The target was the SseB protein N-terminal domain-containing protein from Brevundimonas.

Target sequence: MQVPPPEETGAALEAAIIAAQNGGSLDDLASVFMGSHVVVMLAEDPGPAPEAISPLTVSTPEGYLALVVFTTAGKCSTWSRNAPQYPYARQVRADWVLNVVGDEYGVAVNPGEAVGFSMPPHGVARMKARVNN

Starting binder: MIELPAFAFEVDEEESFVFDRKGIARVDGDRAVVVYESDGEERVVVGEITSKGEFYFVHGIQRYKDDPDRTYRVVVNIPKDPNADEYKPLVV

Predicted complex (target, then binder):
């Protein structure tokens, strides 16, 4: 059984991250992120039920918890050494990620990579407000 | 004086986004000089360290390259163990 290739949004998201890192528009980064698909690492095979996913979560040095996402599958495969208990990967919508974390967790995009960013929990809330309002 | 890895977090002026940078900290007593690379440029944070758990922390202010009237914060996390990971997965 062949699975269709996932949508390729990683390059556009990475370009928006680089632009924001250089002082570019944070509204543009927010809009691109909300329209993107990202990759999550999972502890269990997700099967057909995406909302039953238990994605990789990390603690940050600042003391908050963050759900980890990656712009491409290649980025998440380099993390397999750091998180061997999360051997599965799945492409998900970025807006799903923000709904899952609610107001309790942050989000870390490509953690530890040069092209990446994170949002503490209040930054997640502000990203939602930017796009929805 | 000791050299340790540094994880610099550039926090945008609205404090909604945090951008990770890697660097080196030179810790001498209660002060540190941190050098890190941001978009091909070397940046420096100097200040007093505070200690919490497994990390030292240094705070700084930087200016945007293309609009130097705007500033942003940098928080630098310096692991006391030079082999420590920046992020730790939760055990489920």
């Amino acid at each position: 059984m062949q699975v269709p290739p996932p949508e390729e949004t990683g390059a556009a998201l990475e370009a928006a991250i680089i632009a924001a890192q250089n002082g570019g528009s944070l509204d543009d980064l927010a809009s691109v992120f909300m329209g993107s698909h990202v990759v999550v690492m999972l502890a269990e095979d997700p099967g057909p039920a995406p909302e039953a996913i238990s994605p990789l979560t990390v603690s940050t040095p600042e003391g908050y918890l963050a759900l980890v996402v990656f712009t491409t599958a290649g980025k998440c495969s380099t993390w397999s050494r750091n998180a061997p208990q999360y051997p599965y990967a799945r492409q998900v919508r970025a807006d799903w990620v923000l709904n899952v974390v609610g107001d309790e967790y942050g989000v870390a995009v490509n953690p530890g990579e040069a092209v990446g960013f994170s949002m503490p929990p209040h930054g997640v809330a502000r990203m939602k407000a930017r796009v929805n309002n | 004086m000791i050299e340790l890895p540094a994880f610099a977090f550039e926090v945008d002026e609205e404090e909604s986004f945090v951008f990770d940078r890697k660097g080196i900290a030179r810790v001498d007593g209660d002060r540190a000089v941190v050098v890190y690379e941001s978009d091909g440029e070397e940046r420096v944070v100097v200040g007093e360290i505070t200690s919490k758990g497994e990390f030292y922390f240094v705070h700084g202010i930087q200016r945007y390259k293309d609009d130097p009237d705007r500033t942003y914060r940098v928080v630098v996390n310096i692991p006391k163990d030079p082999n420590a990971d920046e992020y730790k997965p939760l055990v489920v």

Every structure here was computed, and every effect on binding was judged from a modelled interface rather than measured.

## Design 1: F9K/S16P

We began with two replacements in the binder, F9K/S16P. F9, on the first strand, only grazed the target's E62, while S16, in a loop, hydrogen-bonded to the target's R126. The result was a large predicted loss, so the starting binder remained the working design. The variant could not be placed reliably on the target. Proline lacks serine's hydroxyl and constrains the backbone, which may have hurt, but F9K could share the blame.

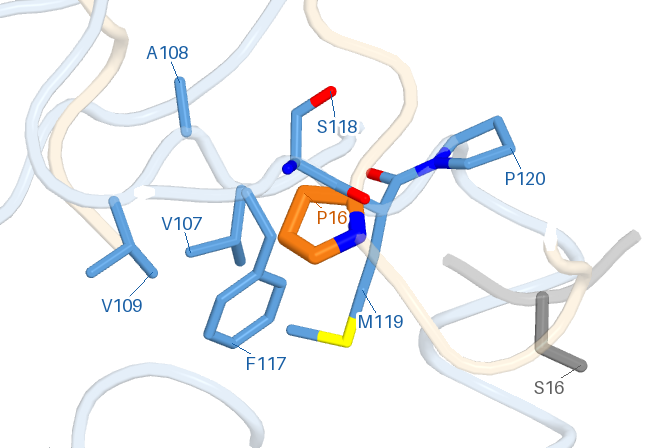
S16P is laid onto the earlier pose, with the old side chain gray, the new one orange, and target residues including F117, S118 and M119 blue. Only one of the repeated predictions is pictured each time, with dashes for its possible hydrogen bonds; the text counts only contacts that most of the models share.

## Design 2: F19W/V92M

Next came F19W/V92M. On the binder's second strand, F19 nestled among target residues A20, Q21, L26, L29 and F117, and at the tail's end V92 touched the target's Y86. This was a poorer predicted binder, with no dependable bound structure. Perhaps tryptophan was too bulky for that site, though its effect was not separated from the methionine's.

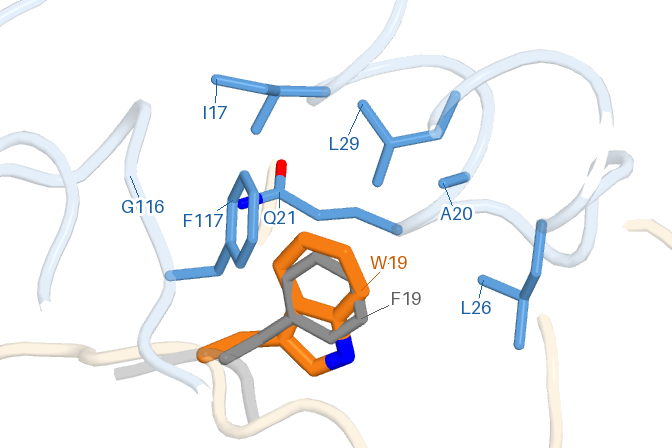
F19W is shown among target residues A20, Q21, L26, L29 and F117.

## Design 3: F19N/K88L

F19N/K88L changed that same phenylalanine along with K88, a tail residue whose backbone hydrogen-bonded to the backbone of target S59. The pair was predicted to be severely damaging, and again no trustworthy pose emerged. A small polar amide would probably cover the target's leucines and F117 poorly, although K88L may also have contributed.

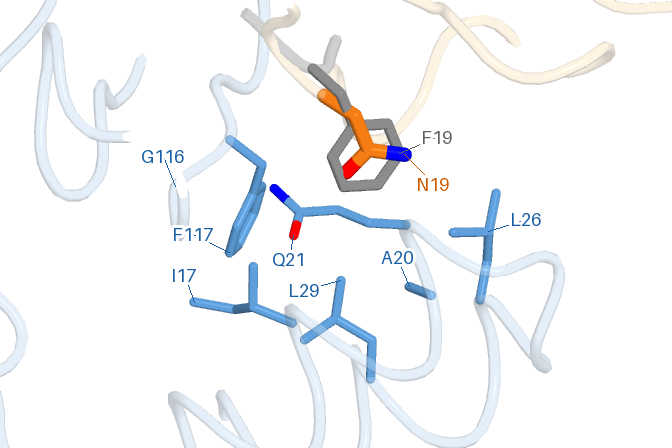
F19N is shown with target residues A20, Q21, L26, L29 and F117.

## Design 4: N77V/K88N

Now consider N77V/K88N. The binder's N77, on the seventh strand, rested against target P61, and K88 had its backbone bond to target S59. These replacements were predicted to be tolerated, without a gain, and were not kept. V77 still touched P61, but the binder shifted and N88 had no lasting partner. Binder Y87 left target V58 and T60, and binder K22 lost its bond to target G112. The contacts did not reveal why those losses cost so little.

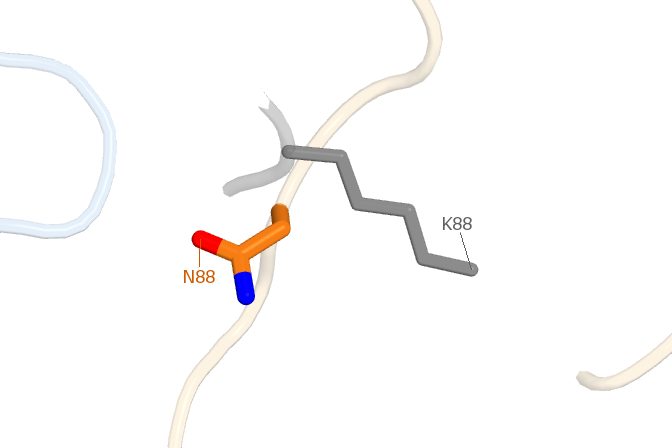
K88N is shown with the old binder laid onto the new pose and no target residue near enough to draw.

## Design 5: K88R/L90E

K88R/L90E altered two tail residues. K88 bonded through its backbone to target S59, and L90 did likewise with target T57 while leaning on T57 and L65. The predicted effect was positive, and this became the working design.

R88 now hydrogen-bonded to target N82, and E90 took over the backbone bond to S59. Binder P89 and V91 met target V58 and L56, respectively, although some contacts elsewhere were lost. The tail seems to have slid into a more favorable alignment along the target's strand, for which neither replacement can take sole credit.

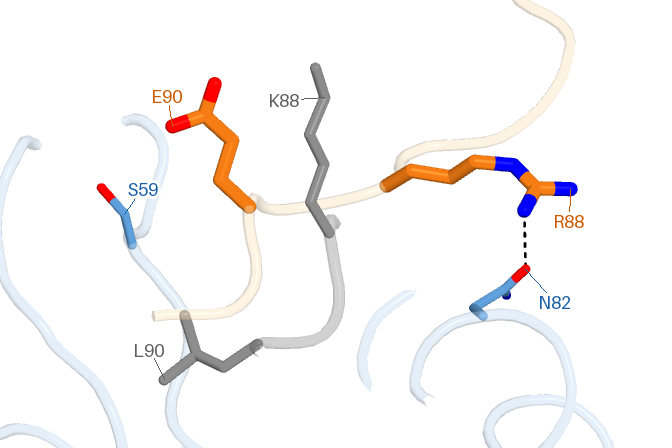
K88R/L90E is shown beside target S59 and N82, with the old binder laid onto the new pose.

## Design 6: N77Q

On that background, N77Q lengthened the amide side chain lying against target P61 by one methylene group. It brought a large predicted gain and was carried forward. Q77 kept the P61 contact, and binder V75 joined it there. The binder's V18 also reached target E62, and its P89 reached target P111. The extra length plausibly let the binder's sheet settle more snugly around the loop bearing P61.

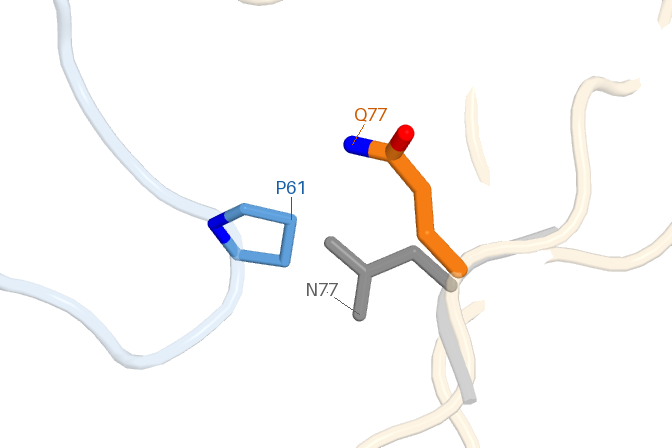
N77Q is shown next to the target's P61.

## Design 7: F9R/F17E

F9R/F17E exchanged two binder rings for charged side chains. F9 by now lay against target P61 and E62, and F17 sat among target L26, L29, F117, M119 and M127. The change was expected to reduce affinity sharply, and it left no reliable model of the complex. Burying a carboxylate among nonpolar groups is costly, so F17E is a natural suspect, but F9R was not tested alone.

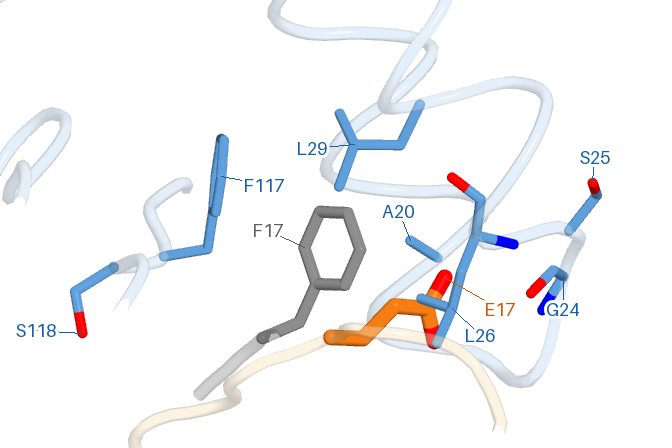
F17E is laid onto the earlier pose near target L26, L29 and F117.

## Design 8: E90K

E90K reversed the charge of the tail residue whose backbone paired with target S59. This was a far poorer predicted binder. The backbone bond survived, and binder R21 gained contact with target Q21, but binder F57 and V75 came off target P61, and binder V18 came off target E62. Charge at this position may influence how the whole binder sits, though no direct partner for the side chain explained it.

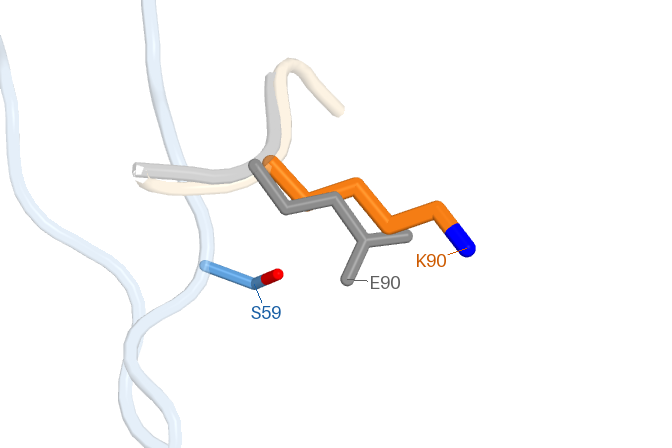
E90K is shown alongside the target's S59.

## Design 9: F17M/V18Q

Back on the second strand, we come to F17M/V18Q. F17 occupied the hydrophobic patch around target L26 and M119, while V18 touched target E62 and P120 and paired its backbone with S118. The predicted effect was negative.

Of the patch residues, M17 reached only target F117, and binder F9 lost its hold on target P61 and E62. Q18 kept the backbone pairing and added hydrogen bonds to E62 and S118. Apparently the new polar bonds could not make up for the lost packing.

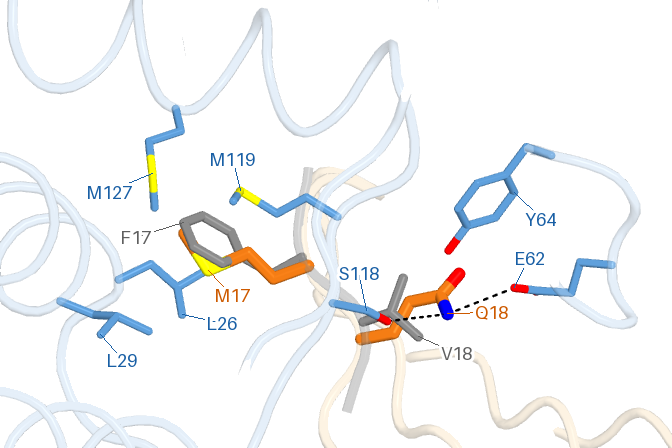
F17M/V18Q is shown with target residues including L26, L29, E62, S118 and M119.

## Design 10: F57L/E90M

In F57L/E90M, the old ring on the binder's sixth strand had rested on target P61, and the old glutamate had made the backbone bond to target S59. A large predicted loss followed. M90 preserved that bond, and binder V92 reached target L65, but L57 hardly met P61 and binder V18 parted from target E62. Either thinner cover over the proline or removal of the tail's negative charge could have been responsible.

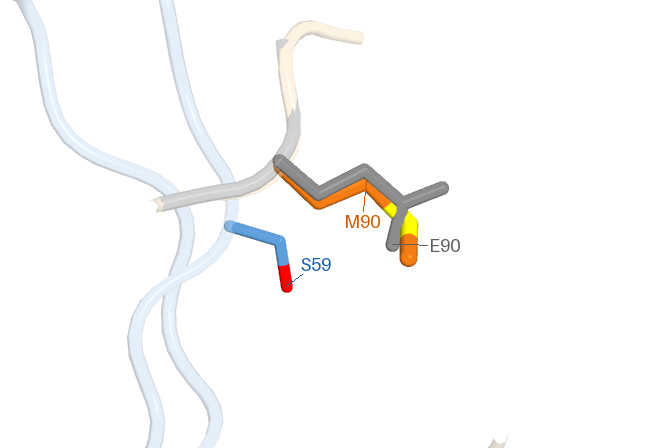
E90M is shown next to target S59.

## Design 11: Y87P/R88Q

Y87P/R88Q changed the start of the tail, where Y87 then touched target P61 and R88 lay against target N82. Together they were predicted to be highly damaging. P87 held no stable contact, and Q88 only brushed target P61 and G112. Binder F57, V75 and Q77 all stopped packing against P61, although Q77 bonded to its backbone and binder P89 moved onto it. Binder D20 also came near the like charge of target E62. A reshaped tail may have unseated the sheet.

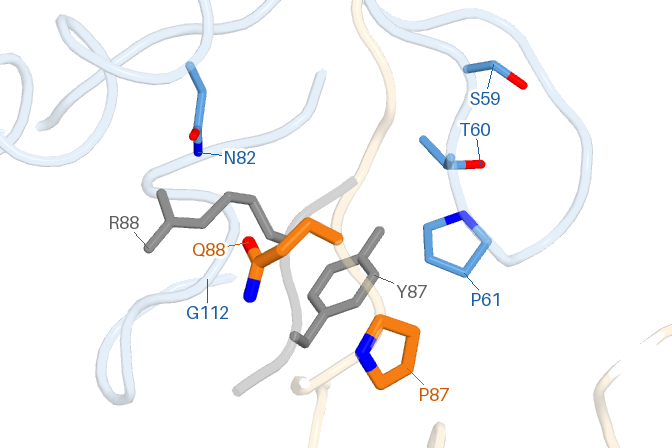
Y87P/R88Q is shown with target S59, T60, P61, N82 and G112.

## Design 12: D39S

D39S removed the charge from a binder loop residue touching target N22. Predicted affinity was essentially unchanged, and the working design kept its aspartate. S39 still met N22 and added a hydrogen bond to the backbone of target Q21, against which binder R21 now rested. Such a bond may merely substitute for one to water.

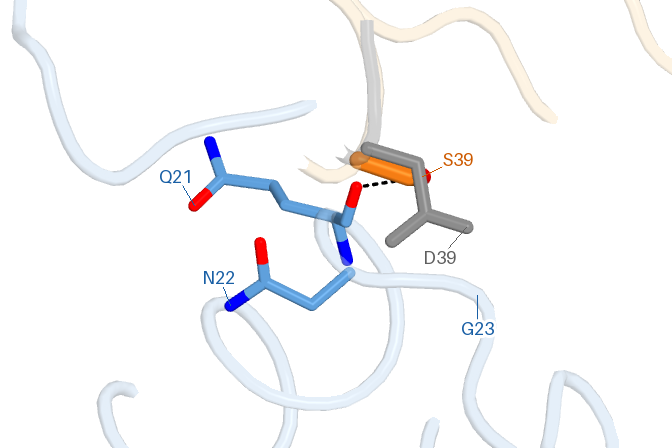
D39S is shown beside target Q21, N22 and G123.

## Design 13: D20L/F57Y

Next was D20L/F57Y. The binder's D20 made only glancing contact with target G116, and F57 lay on target P61. This combination was expected to enhance affinity, and it became the working design.

Y57 stayed on P61, L20 just skimmed target G112, and the neighboring binder residue R21 settled against target Q21. Tyrosine preserved an aromatic face for the proline, and leucine may have helped by removing a charge at the rim or steadying the second strand. These modest contact changes did not show which mattered more.

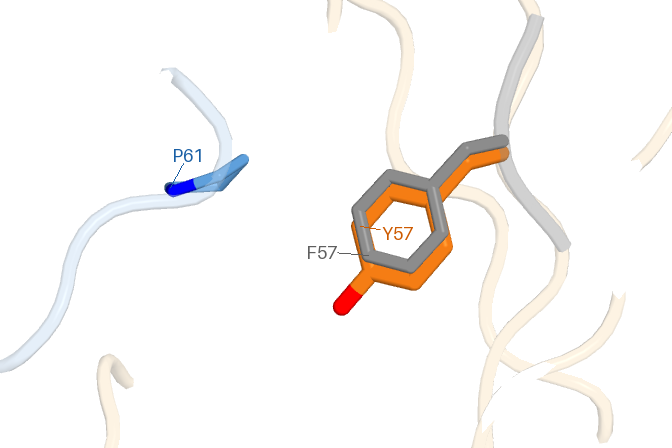
F57Y is shown against the target's P61.

## Design 14: S16P/R21L

S16P/R21L replaced two polar binder residues. S16 hydrogen-bonded to target R126, and R21 lay along target Q21 and bonded to its backbone. The predicted effect was strongly negative. P16 touched target G123 instead, and L21 found no consistent partner. The binder's loop rearranged, gaining backbone bonds but giving up E14's salt bridge to target R126 and D12's contact with target L26. Both designs containing S16P fared badly, which suggests that proline suits this loop poorly, though neither isolated it.

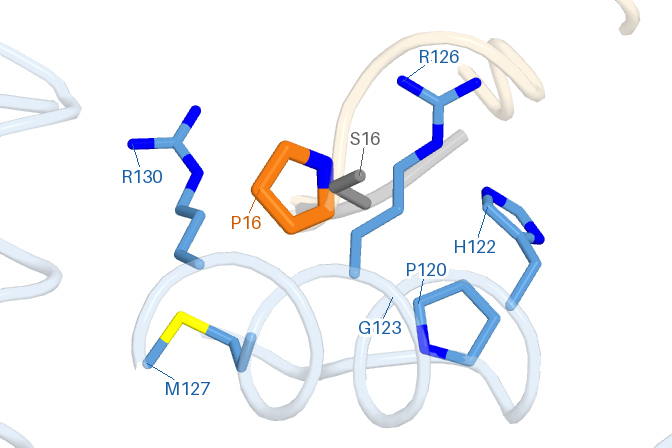
S16P is shown with target residues including H122, G123 and R126.

## Design 15: L20S

L20S put a small polar side chain where the binder's leucine had only skimmed target G112. Affinity was expected to fall steeply. S20 made no persistent contact, and binder R21 no longer packed against target Q21. So little direct contact hardly explains so large an effect. Leucine may instead support the strand and position its neighbor, a role that serine, and perhaps the original aspartate, would fill less well.

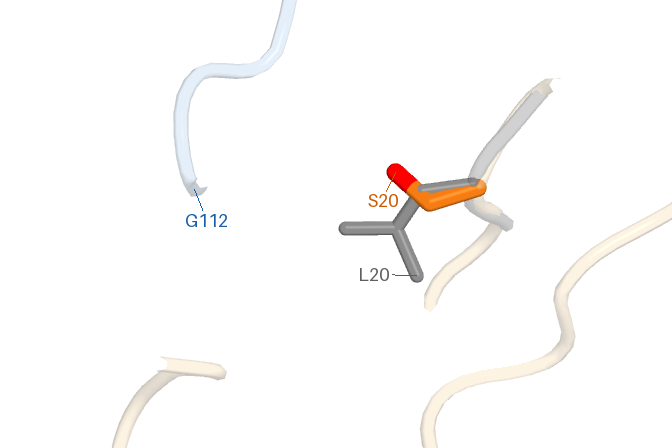
L20S is shown near target G112.

## Design 16: F9Y/F17A

F9Y/F17A added a hydroxyl to the binder ring on target P61 and E62, and trimmed away the ring contacting target L26, L29, A30, F117, M119 and M127. The outcome was a large predicted loss. Y9 kept both partners, whereas A17 reached only L26. Binder F19 also lost target L29, and binder S16 lost its bond to target R126. The vacated hydrophobic patch is the likeliest cause, consistent with the other designs that replaced F17, though each carried a second change.

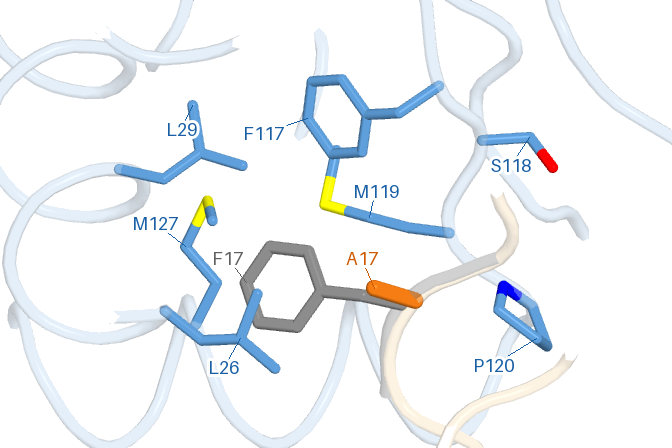
F17A is shown among target L26, L29, F117, M119 and M127.

## Design 17: D39G/H59N

D39G/H59N changed the binder loop residue touching target N22 and a sixth-strand histidine that had no regular contact with the target. The pair was predicted to be neutral and was not adopted. G39 just grazed target Q21, and N59 likewise lacked a steady partner, which suggests that neither position contributed much.

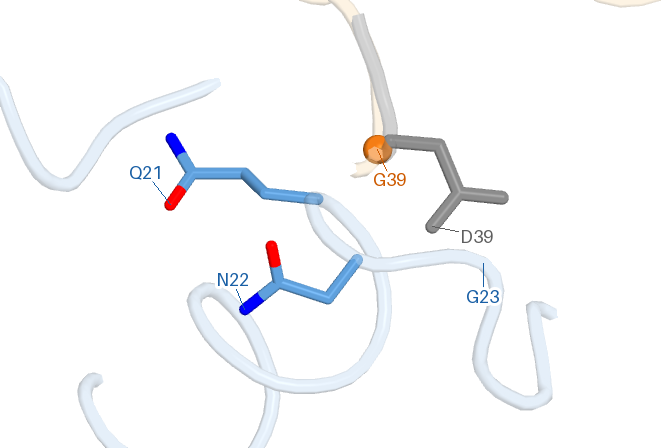
D39G is shown with target Q21, N22 and G123.

## What the predictions favored

The best design overall was design 13, a far better predicted binder than the start, with a confidently modelled interface. It carried D20L/F57Y/N77Q/K88R/L90E.

Its sequence: MIELPAFAFEVDEEESFVFLRKGIARVDGDRAVVVYESDGEERVVVGEITSKGEFYYVHGIQRYKDDPDRTYRVVVQIPKDPNADEYRPEVV

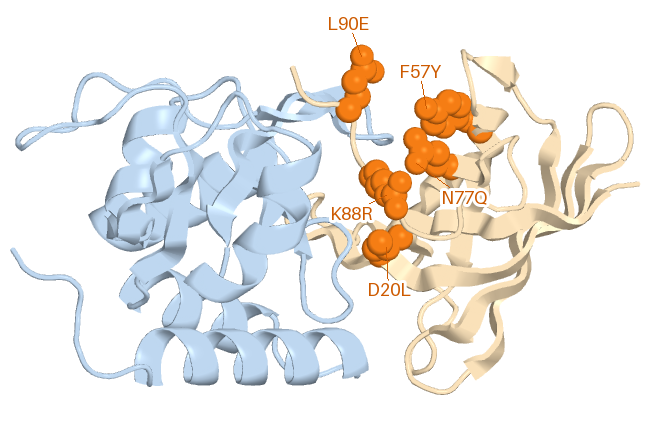
The whole final complex is shown with the target pale blue, the binder pale orange, and side chains that differ from the start as orange spheres.

So what did this target want? First, the predictions favored phenylalanines at binder positions 17 and 19, covering the hydrophobic patch around target L26, L29 and F117. Between them, binder V18 paired its backbone with target S118. On either side, binder S16 and R21 supplied hydrogen bonds, and leucine was much preferred to serine at position 20.

Second, they favored surrounding target P61 with binder F9, V75, Y87, an aromatic ring at 57 and glutamine at 77, the one replacement that gave a predicted gain when made alone. Third, they favored a tail carrying R88 and E90, with its backbone paired to target T57 and S59.

Binder position 39 was forgiving. The replacements to avoid, remembering that many were tested only in pairs, were smaller or polar residues at 17 and 19, tryptophan at 19, positive charge at 9, proline at 16 or 87, leucine at 21 or 57, and lysine or methionine at 90.